# Editing a nanobody against a MarR family regulator

The surface we are looking at is mostly helical, with a few loop residues, and it mixes exposed aromatic rings with charged side chains, many of them arginines. It belongs to a MarR family DNA-binding transcriptional regulator from Raineyella, and our binder is a nanobody of 114 residues.

The target sequence: MIEQQSRPIGYWAKHLDTLINRAFEQALQDDDVTRRQWQVLSTLSWGGRSAESLHETLDAFRCDEGDSLDAAIKALEQRGWLVARDGILALTTAGETACEDLRQDVDKVRADMSRGISPEDFRIAVDTLQAMCDNLSPAHKD

The starting nanobody: QVQLVETGGGLVQPGGSLRLSCTASGFIFILYAMTWYRQAPGKQRELVAVIDEFVGITNYTDSVRGRFTISRDNTKNMVYLQMNSLKPEDTAVYYCNVRGSESWGQGTQVTVSS

This is the structural model for those sequences.
Amino acid sequence: MIEQQSRPIGYWAKHLDTLINRAFEQALQDDDVTRRQWQVLSTLSWGGRSAESLHETLDAFRCDEGDSLDAAIKALEQRGWLVARDGILALTTAGETACEDLRQDVDKVRADMSRGISPEDFRIAVDTLQAMCDNLSPAHKD
Amino acid sequence: QVQLVETGGGLVQPGGSLRLSCTASGFIFILYAMTWYRQAPGKQRELVAVIDEFVGITNYTDSVRGRFTISRDNTKNMVYLQMNSLKPEDTAVYYCNVRGSESWGQGTQVTVSS
Repeated sequence: MIEQQSRPIGYWAKHLDTLINRAFEQALQDDDVTRRQWQVLSTLSWGGRSAESLHETLDAFRCDEGDSLDAAIKALEQRGWLVARDGILALTTAGETACEDLRQDVDKVRADMSRGISPEDFRIAVDTLQAMCDNLSPAHKD
Repeated sequence: QVQLVETGGGLVQPGGSLRLSCTASGFIFILYAMTWYRQAPGKQRELVAVIDEFVGITNYTDSVRGRFTISRDNTKNMVYLQMNSLKPEDTAVYYCNVRGSESWGQGTQVTVSS
């Protein structure tokens, strides 16, 4: 913001994460859709799935904030965007339309974030951040 | 200027396996979900598998679930489809695609025949 100052990499990592989360929240805001609800919509846009299959897929990606997966499914059912029939969850026509509209808004966030950044530079930035996380990870439990 | 190049197809007997590869360029690969489609002779192109851009959340059409596995390598801009327990009905040209792109590669022919 304001005066040019040298900032450590941790400041930029936290600041970027904050900005990304805010941008996604704004992109979903017009339809009052949570990130968890978006995950369900986008997954089912590729085809209907059993509730068990959806849980197995999405429980591996936990949201630190917001509703549970069951709450997100219920909310989307109440809006008429998905239906459950014989254990299969699928988007309704209204749900498919809502998903496509939201996807366009999400794509705009990604375009804005990457503006002026080449695919190679973006890949290098991500690879570098991942390598730093690996270097600092205590994942060597053995 | 999205470019997609599929390889790895071939002739295989029922019950066999193949691994398809797709090299993608012309877009920021890591930001987008990647898909495999297939088109059998005289049929419409159909979605087979998808892998998302977040943590690799996958979905499959019912006819291949449990037999096919989609994966991606973001460092190489590559997408894979491991196809096991192949059946004659899996015979098709296989295409990878980036979500919503109108650009298609040449595809790779998979033929499952006894």

Nothing here is measured: all structures and binding effects are computed predictions. Numbering runs sequentially along each chain rather than following an antibody scheme. Every edit is made in the nanobody, and each design is compared with the best so far, which we call the reference.

## I30D

Benchmarked against the starting nanobody, I30D ranks higher for predicted binding. In CDR1, Ile30 lies against the target's Phe122 and Val126. Aspartate gives up the valine, keeps the phenylalanine and forms a salt bridge with neighboring Arg123, which also gains a backbone hydrogen bond with the nanobody's Asn74. These polar links probably outweigh the lost contacts. This design becomes the reference.

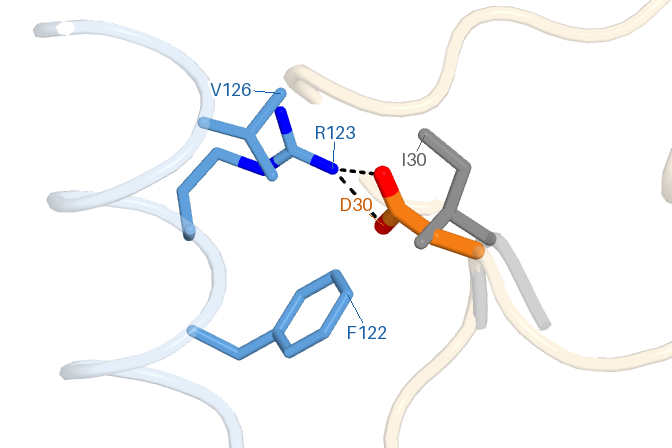
I30D with target Phe122, Arg123 and Val126, showing the old side chain in gray, the new in orange and target residues in blue. Each close-up shows one of several predicted models, with close polar atoms joined by dashes; the discussion ignores those that don't recur across predictions.

## L31G

Here is the call for L31G: predicted binding is sharply down. Leu31 in CDR1 rests against target Arg110 and Phe122, whereas glycine offers only a backbone hydrogen bond to Arg110. The links to target Arg123 vanish too. Removing the side chain likely leaves a gap and loosens the loop, so we keep leucine.

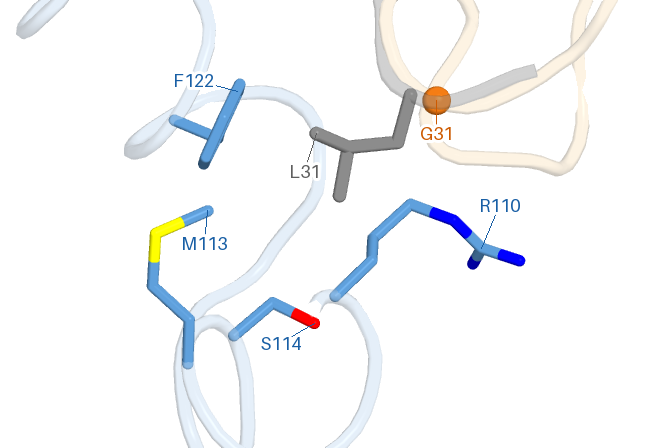
L31G with target Arg110, Met113, Ser114 and Phe122.

## Y32W/A33P/E53D

Once Y32W/A33P/E53D is made, the modelled interaction is strengthened. Tyr32 and Ala33 in CDR1 have no steady target contact; now Trp32 lies against target Asp107 and Arg110, and Pro33 grazes Arg110. In CDR2, Asp53 loses the salt bridge that Glu53 makes with that arginine, but the pose shifts and the nanobody's Asp52 takes it up.

A broad indole ring suits an arginine's flat face, though we cannot divide the credit among these edits. All three enter the reference.

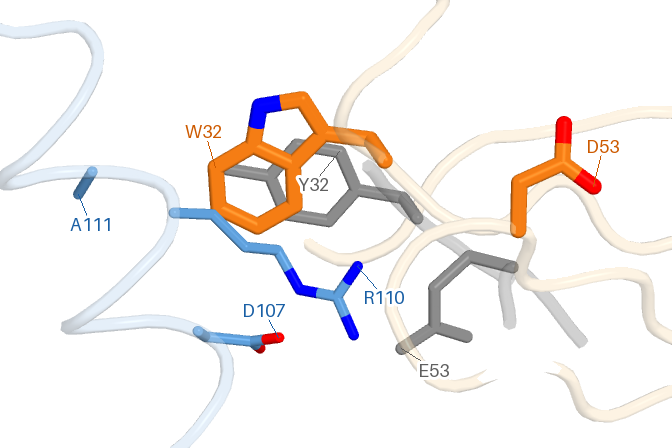
Y32W and E53D with target Asp107, Arg110 and Ala111.

## I28S/D30T/N59E

Against the reference, I28S/D30T/N59E ranks lower for predicted binding. Ile28 in CDR1 spans target Ile117, Ser118, Pro119 and Phe122, while serine reaches only Phe122. Thr30 loses the salt bridge to target Arg123. In CDR2, Glu59 keeps the contact with target Trp46 and adds a hydrogen bond to Thr43. The CDR1 losses plausibly dominate, and we discard the set.

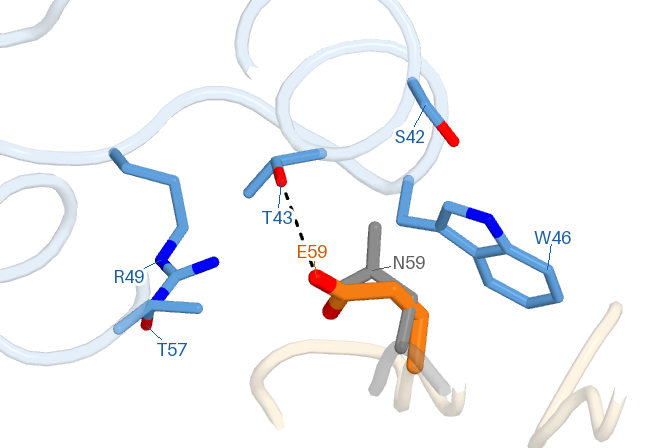
N59E with target Ser42, Thr43, Trp46, Arg49 and Thr57.

## R99Y

For R99Y, the call is that predicted binding is down. Arg99 in CDR3 pairs with target Asp107, although it sits near the like charges of Arg103 and Arg110. Tyrosine escapes that repulsion, touches target Trp46 and hydrogen-bonds to Arg103, but forfeits the salt bridge. That pairing may be worth more than the new contacts. Arginine stays.

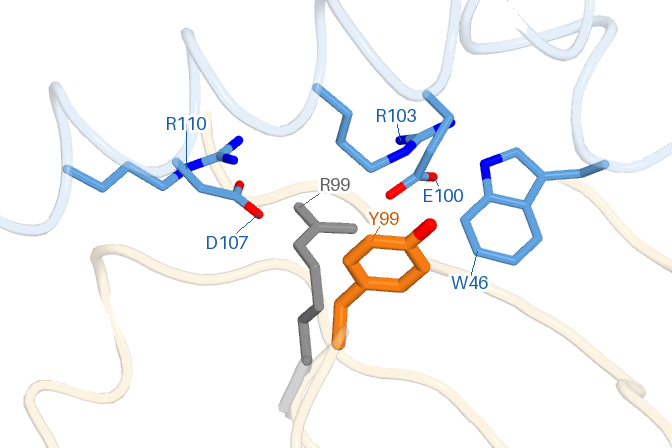
R99Y with target Trp46, Glu100, Arg103, Asp107 and Arg110.

## N59Y

With N59Y in place, the modelled interaction is about as strong as in the reference. Asn59 touches target Trp46; tyrosine also reaches Thr43 and Arg49, hydrogen-bonding to the latter. So added contacts need not bring a predicted gain, and the reference stands.

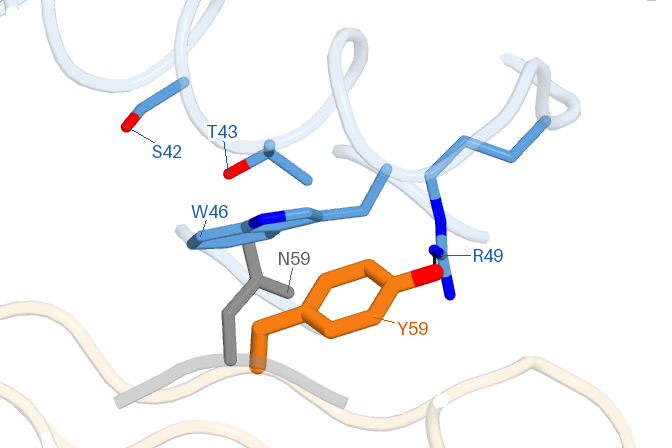
N59Y with target Ser42, Thr43, Trp46 and Arg49.

## F27D

Set beside the reference, F27D ranks lower for predicted binding. Both phenylalanine and aspartate at this CDR1 position merely brush target Pro119, so direct contact does not explain the drop. The nanobody's Ile28 does lose target Ser118, hinting that the ring helps shape the loop. We retain phenylalanine.

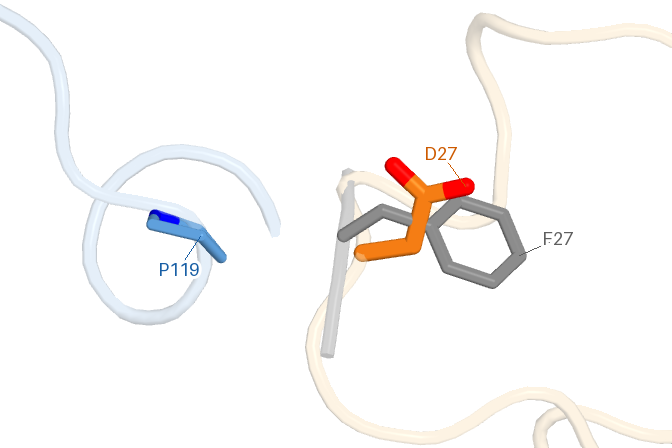
F27D with target Pro119.

## V50L/V55L/R99K

The call for V50L/V55L/R99K is that predicted binding is essentially flat. In CDR2, the leucines meet the same target rings as the valines: Trp46 for position 50, Phe24 and Trp38 for position 55. Lys99 keeps the salt bridge to target Asp107 while leaving Arg103. The chemistry is largely conserved, and the reference is unchanged.

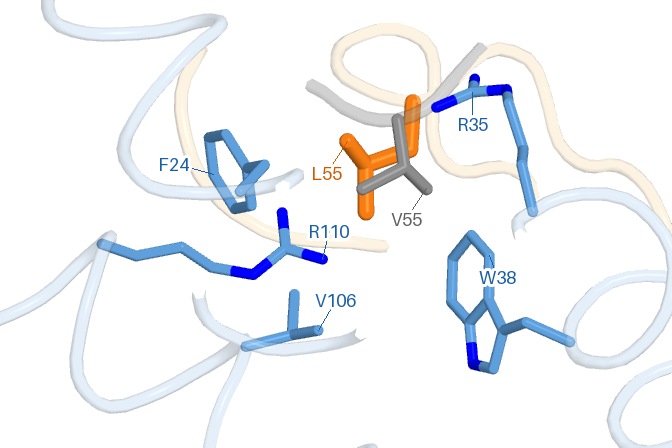
V55L with target Phe24, Arg35, Trp38, Val106 and Arg110.

## F27Y

Once F27Y is made, the modelled interaction is roughly preserved. Tyrosine skims target Pro119 just as phenylalanine does. Taken with the aspartate result, this suggests that an aromatic ring is useful here and the hydroxyl adds little. Phe27 remains.

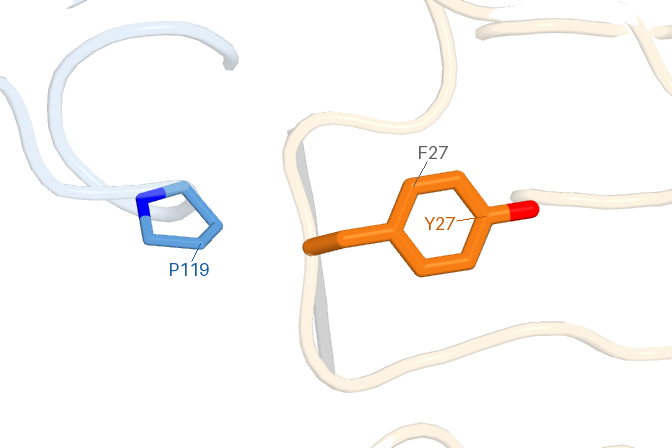
F27Y with target Pro119.

## W32R

Benchmarked against the reference, W32R ranks far lower for predicted binding. Trp32 covers target Asp107 and Arg110, but arginine finds no steady partner. You might expect it to pair with Asp107; perhaps the positive charge of Arg110 keeps it away. We keep tryptophan, which appears to be a major contributor.

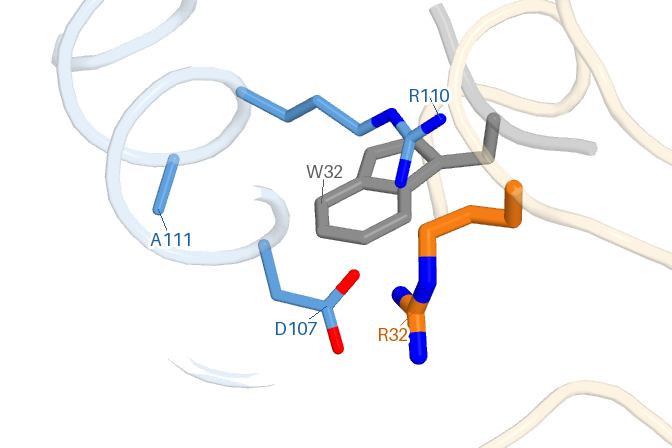
W32R with target Asp107, Arg110 and Ala111.

## D30Y

Here is the call for D30Y: predicted binding is down. Tyrosine touches target Phe122, Arg123 and Val126 and hydrogen-bonds to Asp127. Yet aspartate's salt bridge is gone, as is the bond between nanobody Asn74 and target Arg123. As with isoleucine, bulk seems a poor substitute for charge pairing. Asp30 stays.

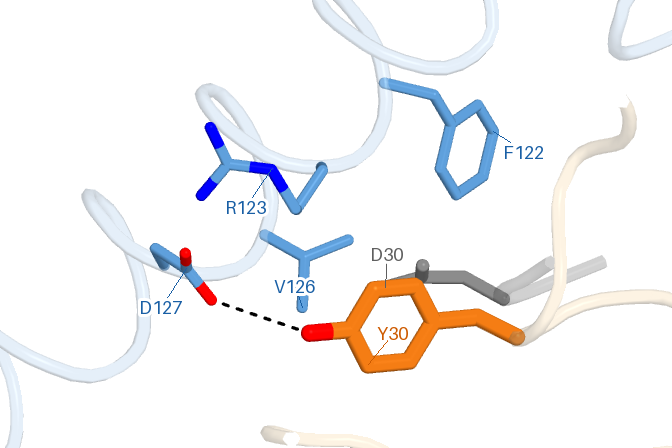
D30Y with target Phe122, Arg123, Val126 and Asp127.

## I28N/T58N/R99K

With I28N/T58N/R99K, the modelled interaction is undermined. Asn28 keeps only Phe122 from the target patch that isoleucine covers. In CDR2, Asn58 loses threonine's faint touch on target Phe61, and Lys99 this time misses Asp107 while remaining near Arg103. Since lysine also appears in a design that holds level, suspicion falls on position 28, though nothing isolates it. We carry none forward.

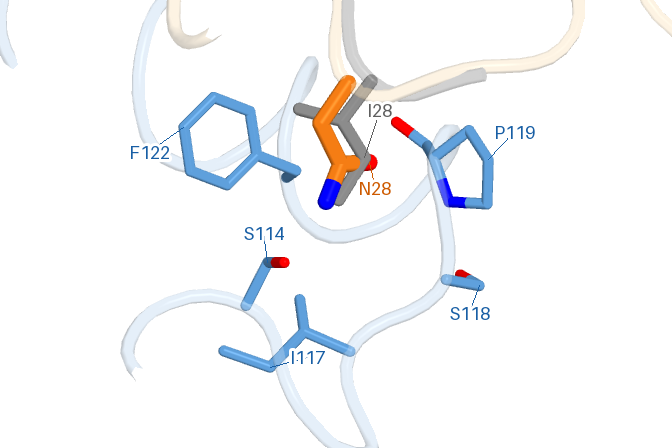
I28N with target Ser114, Ile117, Ser118, Pro119 and Phe122.

## I28N/W32D/N59V

Compared with the reference, I28N/W32D/N59V ranks lower for predicted binding. The pose shifts: Asn28 leaves the target's Phe122 patch and only grazes Arg110, Asp32 has none of tryptophan's contacts, and Val59 trades target Trp46 for Thr43. The nanobody's Asp30 also loses its salt bridge. Losing hydrophobic side chains at both 28 and 32 probably unseats CDR1. The reference holds.

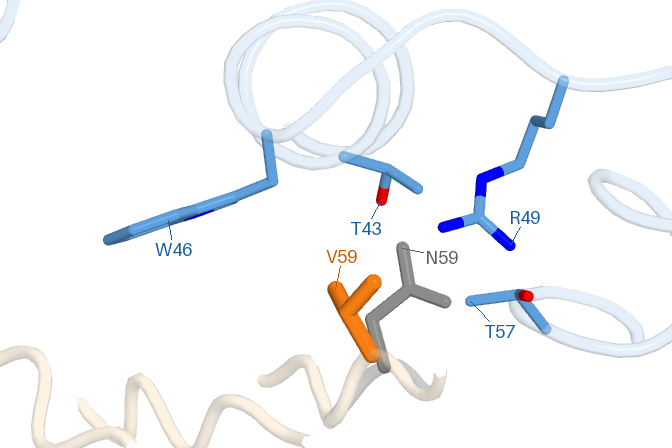
N59V with target Thr43, Trp46, Arg49 and Thr57, the old binder laid onto the new pose.

## F54W

For F54W, the call is that predicted binding is about flat. Phe54 in CDR2 nestles against target Ile20, Val106, Val109 and Arg110. Tryptophan meets Phe24 and Arg35 instead, and the nanobody's Asp53 gains a salt bridge to target Arg110. Gains and losses seem to cancel, so the reference stays.

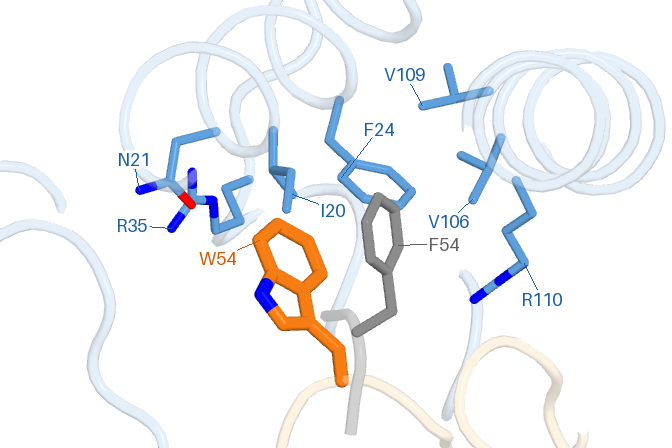
F54W with target Ile20, Asn21, Phe24, Arg35, Val106, Val109 and Arg110.

## F54R

Once F54R is made, the modelled interaction is strengthened. Arginine also leaves phenylalanine's site, lying along target Phe24 and hydrogen-bonding to Asn21, despite the like charge of Arg35 nearby. Nanobody Asp53 again pairs with target Arg110, but it does so with tryptophan too. The Asn21 bond, or a new contact between nanobody Ile57 and target Gln39, may therefore make the difference. This design becomes the reference.

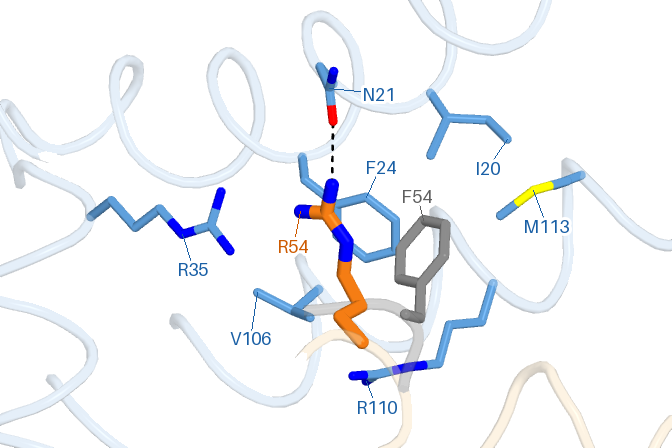
F54R with target Ile20, Asn21, Phe24, Arg35, Val106, Arg110 and Met113.

## I30D/Y32W/A33P/E53D/F54R

Our best design carries these five edits. It ranks far above the start for predicted binding, and its interface is modelled with confidence.

Its sequence: QVQLVETGGGLVQPGGSLRLSCTASGFIFDLWPMTWYRQAPGKQRELVAVIDDRVGITNYTDSVRGRFTISRDNTKNMVYLQMNSLKPEDTAVYYCNVRGSESWGQGTQVTVSS

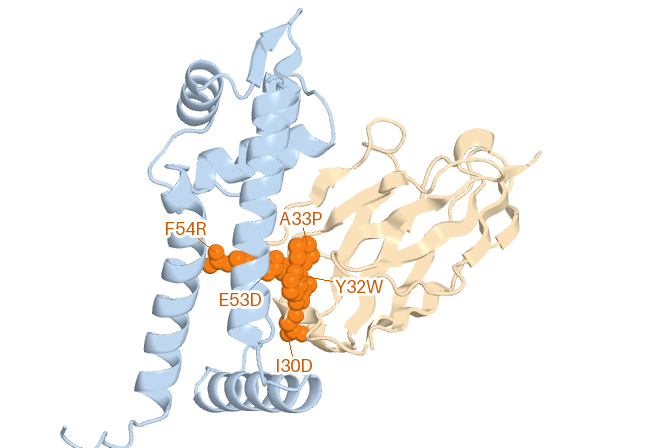
The final complex, with the target in pale blue, the binder in pale orange and side chains that differ from the start as orange spheres.

So what does this target want? In CDR1, the predictions favor hydrophobic Ile28 and Leu31 around the target's Phe122, an aspartate at 30 to pair with its Arg123, and tryptophan at 32 over its Asp107 and Arg110. Position 27 does best with an aromatic ring.

Elsewhere, the favored model has nanobody Asp52 and Asp53 pairing with target Arg110, arginine at 54 reaching target Asn21 and Phe24, and a positive side chain at 99 meeting target Asp107. The nanobody's Leu47, Val50, Val55 and Ile57 supply nonpolar contacts around target Trp46 and Phe61, though larger side chains at 50, 55 and 59 bring no predicted gain.

The predictions argue against glycine at 31, a charged residue at 32, aspartate at 27 and, less certainly, small polar residues at 28. They also disfavor trading the salt bridges at 30 or 99 for a tyrosine, even one that touches more of the target.